# Recognizing a strand and its flanks on Modifier of suppressor tRNAs

The site on Modifier of suppressor tRNAs posed a problem of mixed chemistry. A β-strand offered backbone groups for hydrogen bonding, while aromatic rings, acidic side chains and polar loops lay close around it. A binder covering such a surface has to fit the nonpolar parts and also compensate the polar groups for the water they lose.

Target sequence: MKFIDFDISKAKELFVRNEVYDIMLHNGTVQEDVVLFSFDGENLETIYKFSNLDGDFWETSAVKMYRIKKEH

Starting minibinder, 91 residues: MKSVEERVERQERARREARAIIQRLIDEGVLDIDEYPPIILFTQNGRDYVIIARPRNSDDPPRVLPAGNLEDPFIRRHMERLLAKHGVRLQ

The predicted pose of the binder on its target:
């Protein structure tokens, strides 16, 4: 499955899809098997982040591209 | 498989529920919101969330309140590792 461009406007859509993703960071590193979490913070503003099973996570601004994992 | 509309509605209901809990606790004056604003973490499954907050007049670190739901073992493990990296203890 090819990677496609990610932008912040896609975050809610990907959260609602409830899929497992692979993400490519701007530095070219690929992080596999990530899911989204939604954070509601001080101003109740919804912020999305990707996270993996090792407990790392990335701001949406760090993500360059993505793909849906289970399409294989 | 649930429709997109059903998933969105379930997610919005969970947000309203969690926000109402936090607002009630803030109104009661039992949280230390100045140093550690409350945080809600929602998962993709649209059901599970945790509320992280610090009790007022406590030296304890922020903690997960009992109001959330972490029934899925995969999501629970994922959440535990994420929270541990941010210094938040699960009860």
């Amino acid at each position: 499955m090819k990677f496609i461009d990610f932008d912040i406007s896609k975050a809610k859509e990907l959260f609602v899809r409830n899929e497992v993703y692979d993400i490519m960071l701007h530095n070219g590193t690929v992080q596999e098997d990530v899911v989204l979490f939604s954070f509601d913070g001080e101003n109740l503003e919804t912020i999305y982040k990707f996270s993996n099973l090792d407990g790392d996570f990335w701001e949406t601004s760090a993500v360059k591209m993505y793909r849906i994992k289970k399409e294989h | 498989m649930k429709s997109v509309e059903e998933r969105v509605e379930r997610q919005e209901r969970a947000r309203r529920e969690a926000r109402a809990i936090i607002q009630r606790l803030i109104d009661e004056g039992v949280l230390d919101i100045d140093e550690y604003p409350p945080i809600i973490l929602f998962t993709q499954n649209g059901r599970d969330y945790v509320i992280i907050a610090r009790p007022r007049n406590s030296d304890d670190p922020p903690r997960v309140l009992p109001a959330g739901n972490l029934e899925d073992p995969f999501i629970r493990r994922h959440m535990e590792r994420l929270l541990a990296k941010h210094g938040v203890r699960l009860q």

The binder paired its own strand with target S38 and D40. Its first helix ran from target F15 and V16 toward D40 and L44, and its second covered target F37, F57 and the loop around L53.

All structures and binding changes described here were predictions of a computational model, not observations. Each design was made from, and compared with, the best one up to that point, called the parent.

## The helices and the loop after the strand

The mutation H86M, in the binder's second helix, was predicted to make it bind far better. Histidine had rested against target F57, whereas methionine reached both F57 and F39. Its flexible, nonpolar side chain probably suited these rings better than a polar imidazole did. Although binder H78 lost a hydrogen bond to the backbone of target S51, this design became the parent.

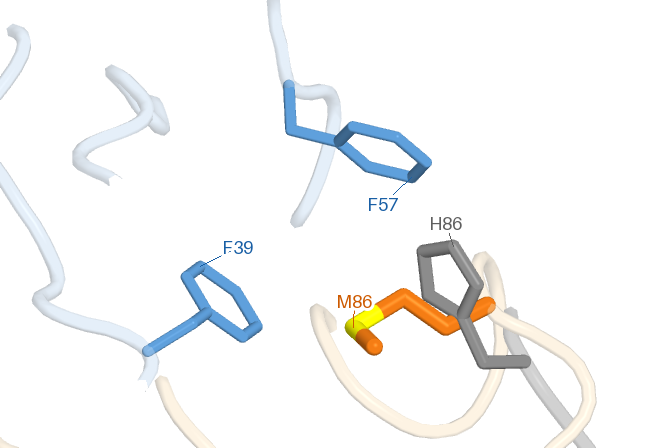
H86M beside target F39 and F57, with the old side chain in gray, the new one in orange and target residues in blue. Each close-up shows one of several predicted models, with close polar atoms joined by dashes; a bond that most other predictions lack is treated as absent in the text.

With N45D, in the loop after the strand, the design was predicted to bind worse and was set aside. Asparagine and aspartate each only grazed target N18, and binder V4 gained a contact with target V16. These contacts did not explain the decline.

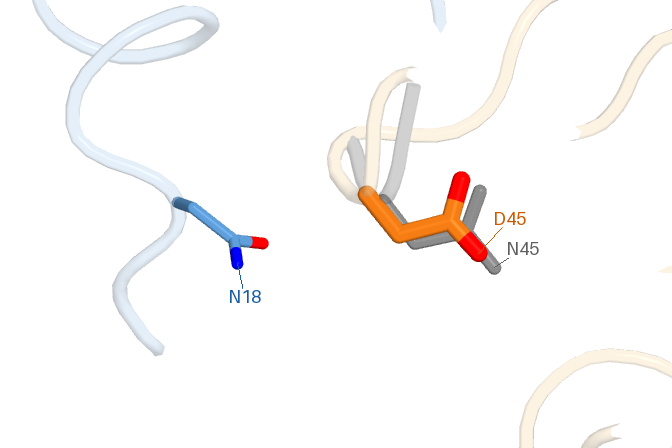
N45D next to target N18.

R19E, in the first helix, gave a design predicted to bind worse, so arginine stayed. It had formed a salt bridge with target D40 and leaned on L44, while glutamate merely brushed L44. Binder I40 and K85 also lost packing against target D40 and D56, respectively. A negative charge was plausibly unwelcome so near an aspartate.

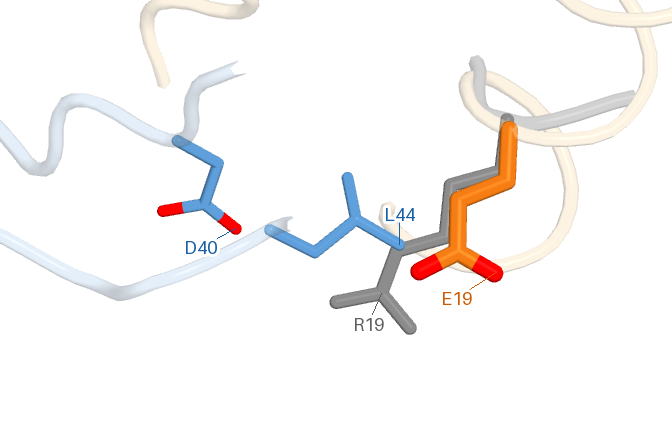
R19E with target D40 and L44.

The design carrying R81K, in the second helix, was predicted to bind about as well as the parent and was not adopted. Lysine kept the contact with target D54 but gave up arginine's hydrogen bond to the backbone of L53. That bond apparently added little, at least while a long, positive side chain remained.

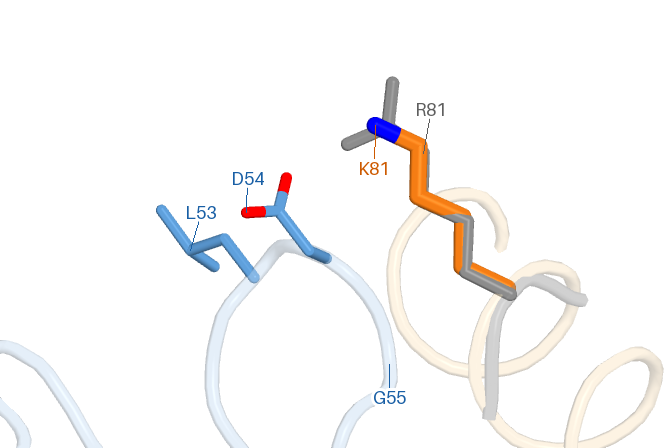
R81K alongside target L53, D54 and G55.

## The strand and its adjoining loop

F42L, on the binder's strand, produced a design predicted to bind far better. Phenylalanine had lain against target S38 and D40; leucine touched F15 instead and preserved the backbone pairing with S38. Binder I39 also came into contact with target F39. The gain could have reflected either new nonpolar packing or the removal of a bulky ring from polar neighbours. F42L joined H86M in the parent.

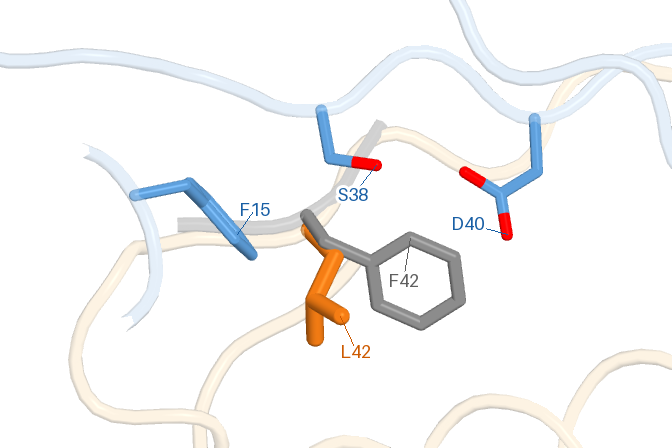
F42L among target F15, S38 and D40.

The loop mutation N45Y was predicted to make the design bind worse and was dropped. Tyrosine settled against target N18, which asparagine had hardly reached, and binder Q44 added a backbone hydrogen bond with target L36. The added contacts left the result unexplained. Since aspartate had also fared worse, asparagine may simply have suited this loop.

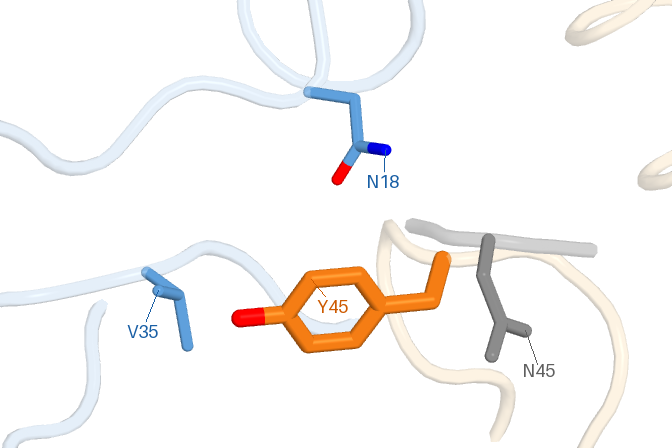
N45Y near target N18 and V35.

## The second helix over the aromatic patch

With L82Q, the design was predicted to bind far worse. Leucine had fitted against target F37, S51 and F57, whereas glutamine touched F39 and F57. Binder H78 lost its hydrogen bond and packing with target S51 while gaining contact with V35, and binder Q44 lost packing against target L36. Placing an amide among aromatic rings probably cost hydration without adequate repayment.

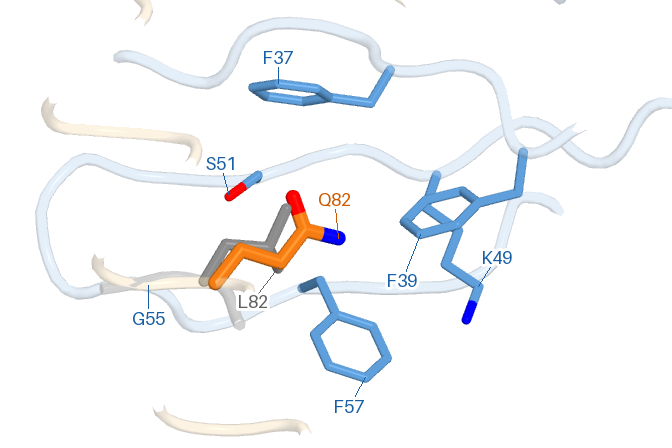
L82Q amid target residues including F37, F39, S51 and F57.

L82S yielded a design predicted to bind far worse. Serine made hydrogen bonds to target S51 and the backbone of G55, and touched G55 and F57, but did not reach F37. Both polar replacements had thus lost F37, suggesting that nonpolar coverage mattered more here than extra hydrogen bonds. The parent kept leucine.

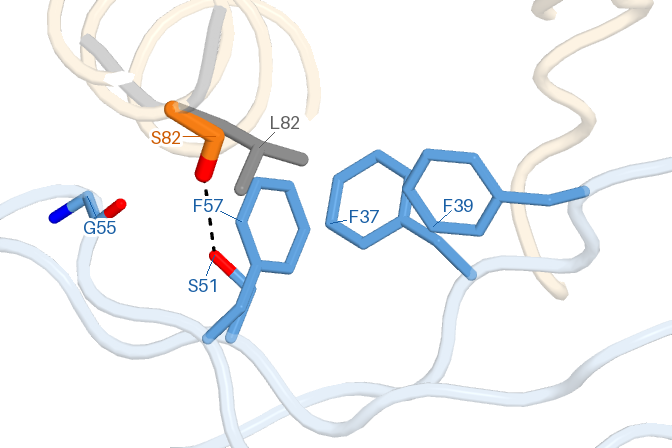
L82S with target F37, F39, S51, G55 and F57.

## The strand and the helices on either side

Together, R15M in the first helix and Q44M in the loop were predicted to make the design bind far worse, and neither was kept. In the parent, R15 had formed a hydrogen bond with target S38 and a salt bridge with D40. Binder Q44 had hydrogen-bonded to target N18 and the backbones of E19 and L36. Methionine side chains could not supply such bonds, but the new complex could not be modelled reliably, so its contacts were unknown and neither mutation could be singled out.

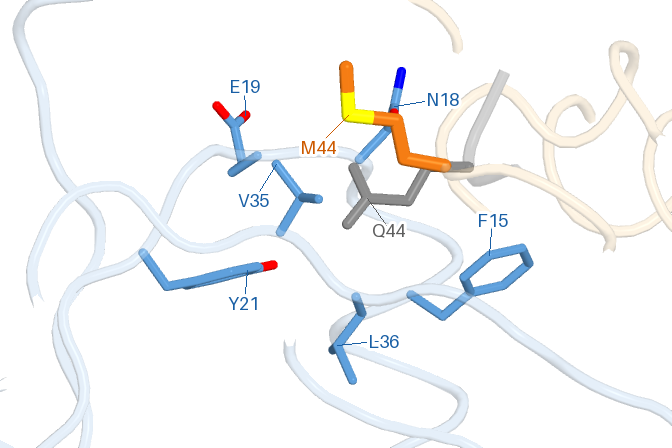
Q44M with target F15, N18, E19, Y21, V35 and L36.

L42G left the design predicted to bind much as the parent did. Glycine lost the contact with target F15, kept the strand pairing and made a further hydrogen bond from its backbone to S38, while binder R15 lost its bond to that serine. Tolerance of glycine suggested that F42L had helped mainly by removing phenylalanine, with leucine's own packing secondary. Leucine nevertheless remained in the parent.

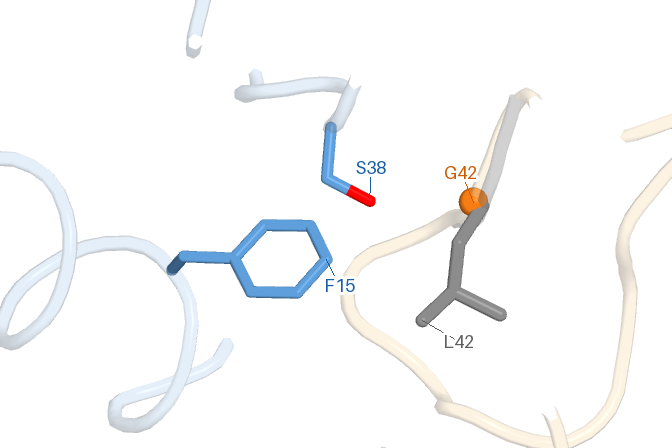
L42G beside target F15 and S38.

A design combining L42F on the strand with K85R in the second helix was predicted to bind far worse and was discarded. Phenylalanine returned to target S38 and D40 at the expense of F15. Arginine preserved lysine's salt bridge with target D56 and contact with G55, but shifted its other packing from D56 to F57. The earlier single mutation at position 42 implicated the restored ring, although arginine may have contributed.

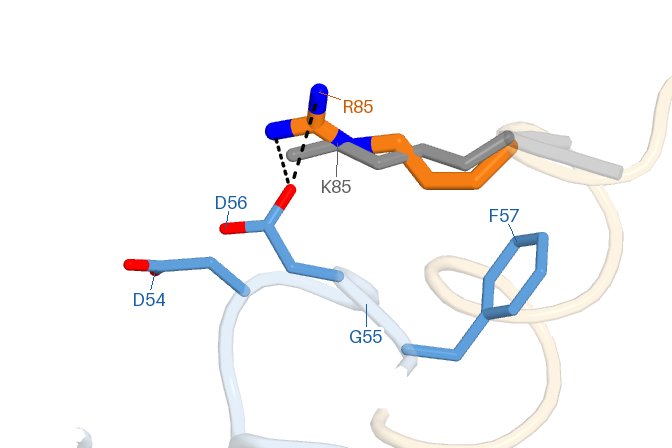
K85R against target D54, G55, D56 and F57.

R7Y and R19L, both in the first helix, gave a design predicted to bind about equally well, and the parent stood. Tyrosine exchanged a hydrogen bond to the backbone of target V16 for one to N18, and binder V4 gained contact with target R17. Leucine retained target L44 but lost the salt bridge with D40. Either that bridge was dispensable or the other changes offset its loss.

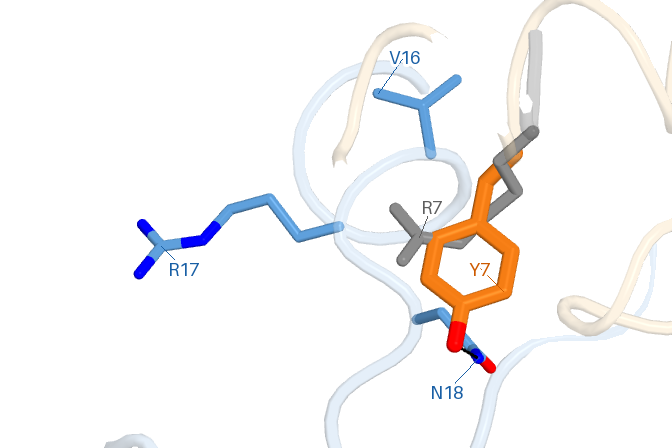
R7Y near target V16, R17 and N18.

When the strand mutation L41I accompanied K85R, the design was predicted to bind worse and was not retained. Isoleucine met target F37 and F39 as leucine had, and arginine again kept the D56 salt bridge while leaning toward F57. Binder H78 gained target V35 but lost its contacts with S51 and its hydrogen bond to the backbone of N52. That rearrangement may have been costly, though it could not be assigned to either mutation.

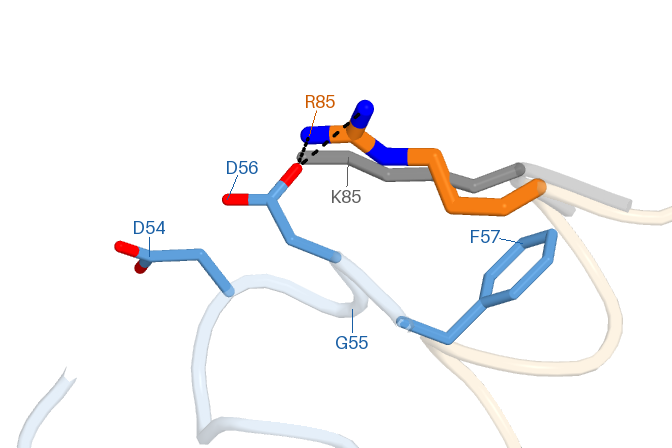
K85R and the target segment from D54 to F57.

Q11R, in the first helix, was predicted to make the design bind far worse, so glutamine stayed. Arginine kept the packing against target F15, added a hydrogen bond to its backbone and reached V16. Meanwhile binder R7 lost its hydrogen bond to the backbone of V16. Arginines a helical turn apart may have crowded or repelled each other, but the contacts alone did not account for so large a loss.

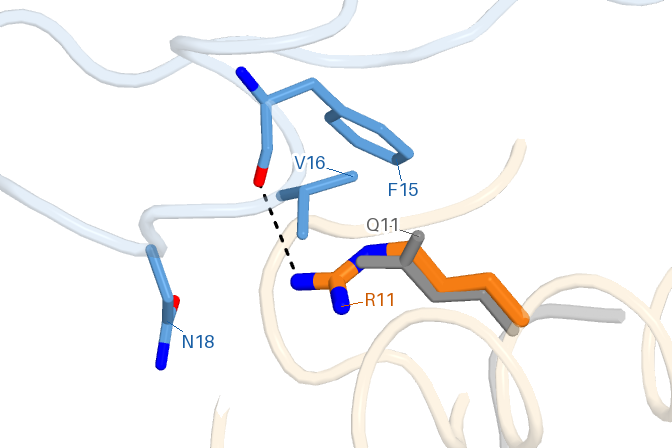
Q11R beside target F15, V16 and N18.

The K85H design was predicted to bind far worse and was set aside. Histidine still touched target G55 but lost both packing and the salt bridge with D56. Binder H78 again traded its bonds to target S51 and N52 for contact with V35, and binder L82 gained target F39. Shorter than lysine and mostly uncharged at neutral pH, histidine was probably a poor partner for the aspartate.

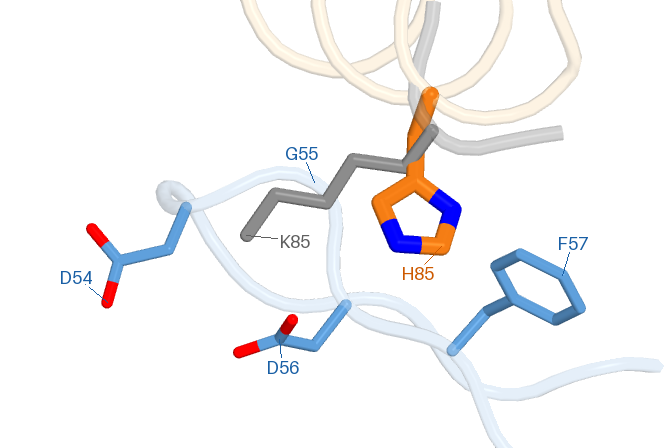
K85H with target D54, G55, D56 and F57.

With R19Y in the first helix and T43Y on the strand, the design was predicted to bind better. Y19 gave up the salt bridge and only skimmed target D40, G41 and L44. Y43 kept threonine's contact with target F37 and extended to V35, plausibly covering more nonpolar surface.

Elsewhere, binder Q11 gained a hydrogen bond to the backbone of target F15, binder Q44 paired its backbone with target L36, and binder R56 formed a salt bridge with target E42. Binder R7 and K85 lost packing against target N18 and D56, respectively. Neither mutation was tested alone, so the credit belonged to the pair, and both entered the parent.

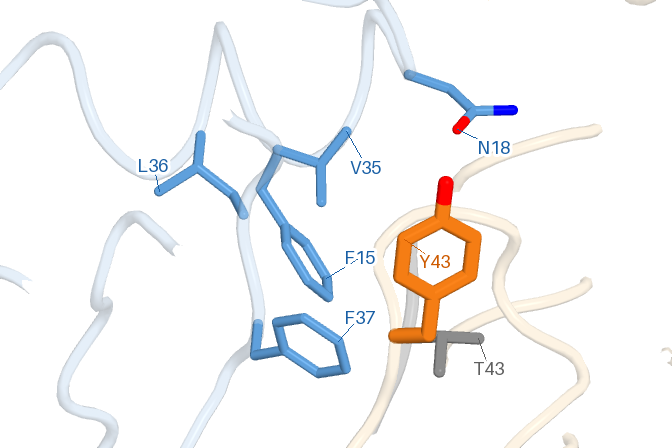
T43Y among target F15, N18, V35, L36 and F37.

## Around the target's short helix

After R7H, the design was predicted to bind about the same, and the parent was unchanged. Histidine reproduced arginine's packing and backbone-directed hydrogen bond at target V16 and also touched N18, while binder V4 gained contact with V16. Position 7 therefore seemed not to require a full positive charge.

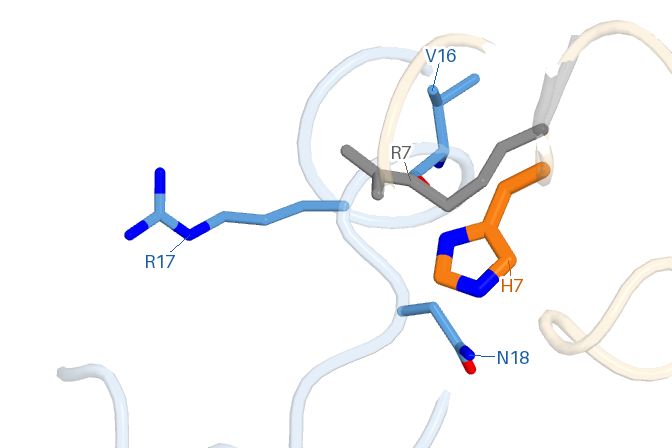
R7H alongside target V16, R17 and N18.

Pairing V4I in the first helix with Q44M gave a design predicted to bind far worse, which was not kept. Isoleucine rested on target V16, which valine had scarcely touched, and binder R7 gained a hydrogen bond to the backbone of target R17. Methionine stayed against target F15, N18 and V35 but lost the L36 packing and the hydrogen bonds to N18, E19 and L36. Those losses were the likeliest cause, since both designs containing Q44M fared badly, although neither isolated it.

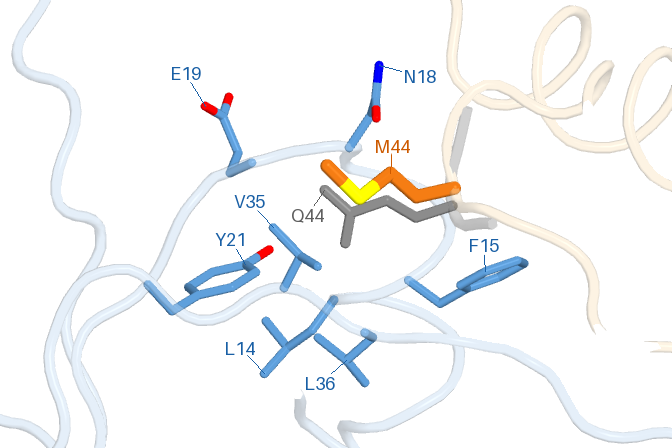
Q44M surrounded by target residues including F15, N18, E19, V35 and L36.

## The interface as a whole

The best design overall carried R19Y, F42L, T43Y and H86M. It was predicted to bind far better than the start, and its interface was modelled with confidence.

Final sequence: MKSVEERVERQERARREAYAIIQRLIDEGVLDIDEYPPIILLYQNGRDYVIIARPRNSDDPPRVLPAGNLEDPFIRRHMERLLAKMGVRLQ

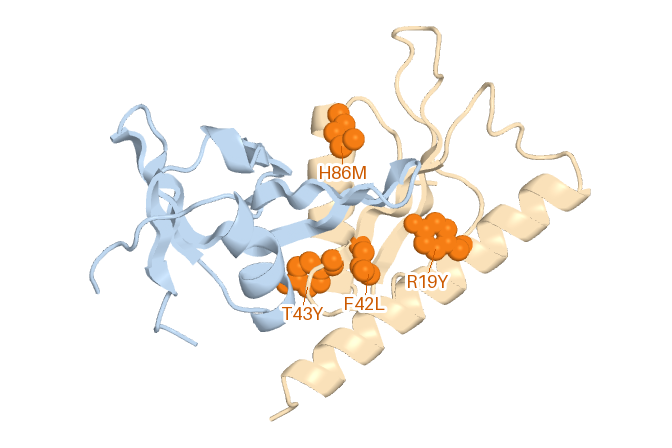
The final complex, with the target in pale blue, the binder in pale orange and side chains that differ from the start as orange spheres.

The predictions favored a binder strand paired with target S38 and D40 through positions 42 and 40, with nonpolar side chains covering target F37, F39 and F57. Leucine at binder position 82 and methionine at 86 had the clearest support, and L41 lay on the same patch. Position 42 accepted leucine or glycine, and tyrosine at 43 was favored in combination with tyrosine at 19.

Around this core, the predictions favored specific polar residues on the binder: lysine at 85 opposite target D56, glutamine at 11, asparagine at 45 and, on the evidence of paired mutations, a hydrogen-bonding glutamine at 44. Positions 7 and 81 tolerated the replacements tried. The choices to avoid, by the same predictions, were phenylalanine at 42, a polar side chain at 82, glutamate at 19, arginine at 11, histidine at 85, and aspartate or tyrosine at 45.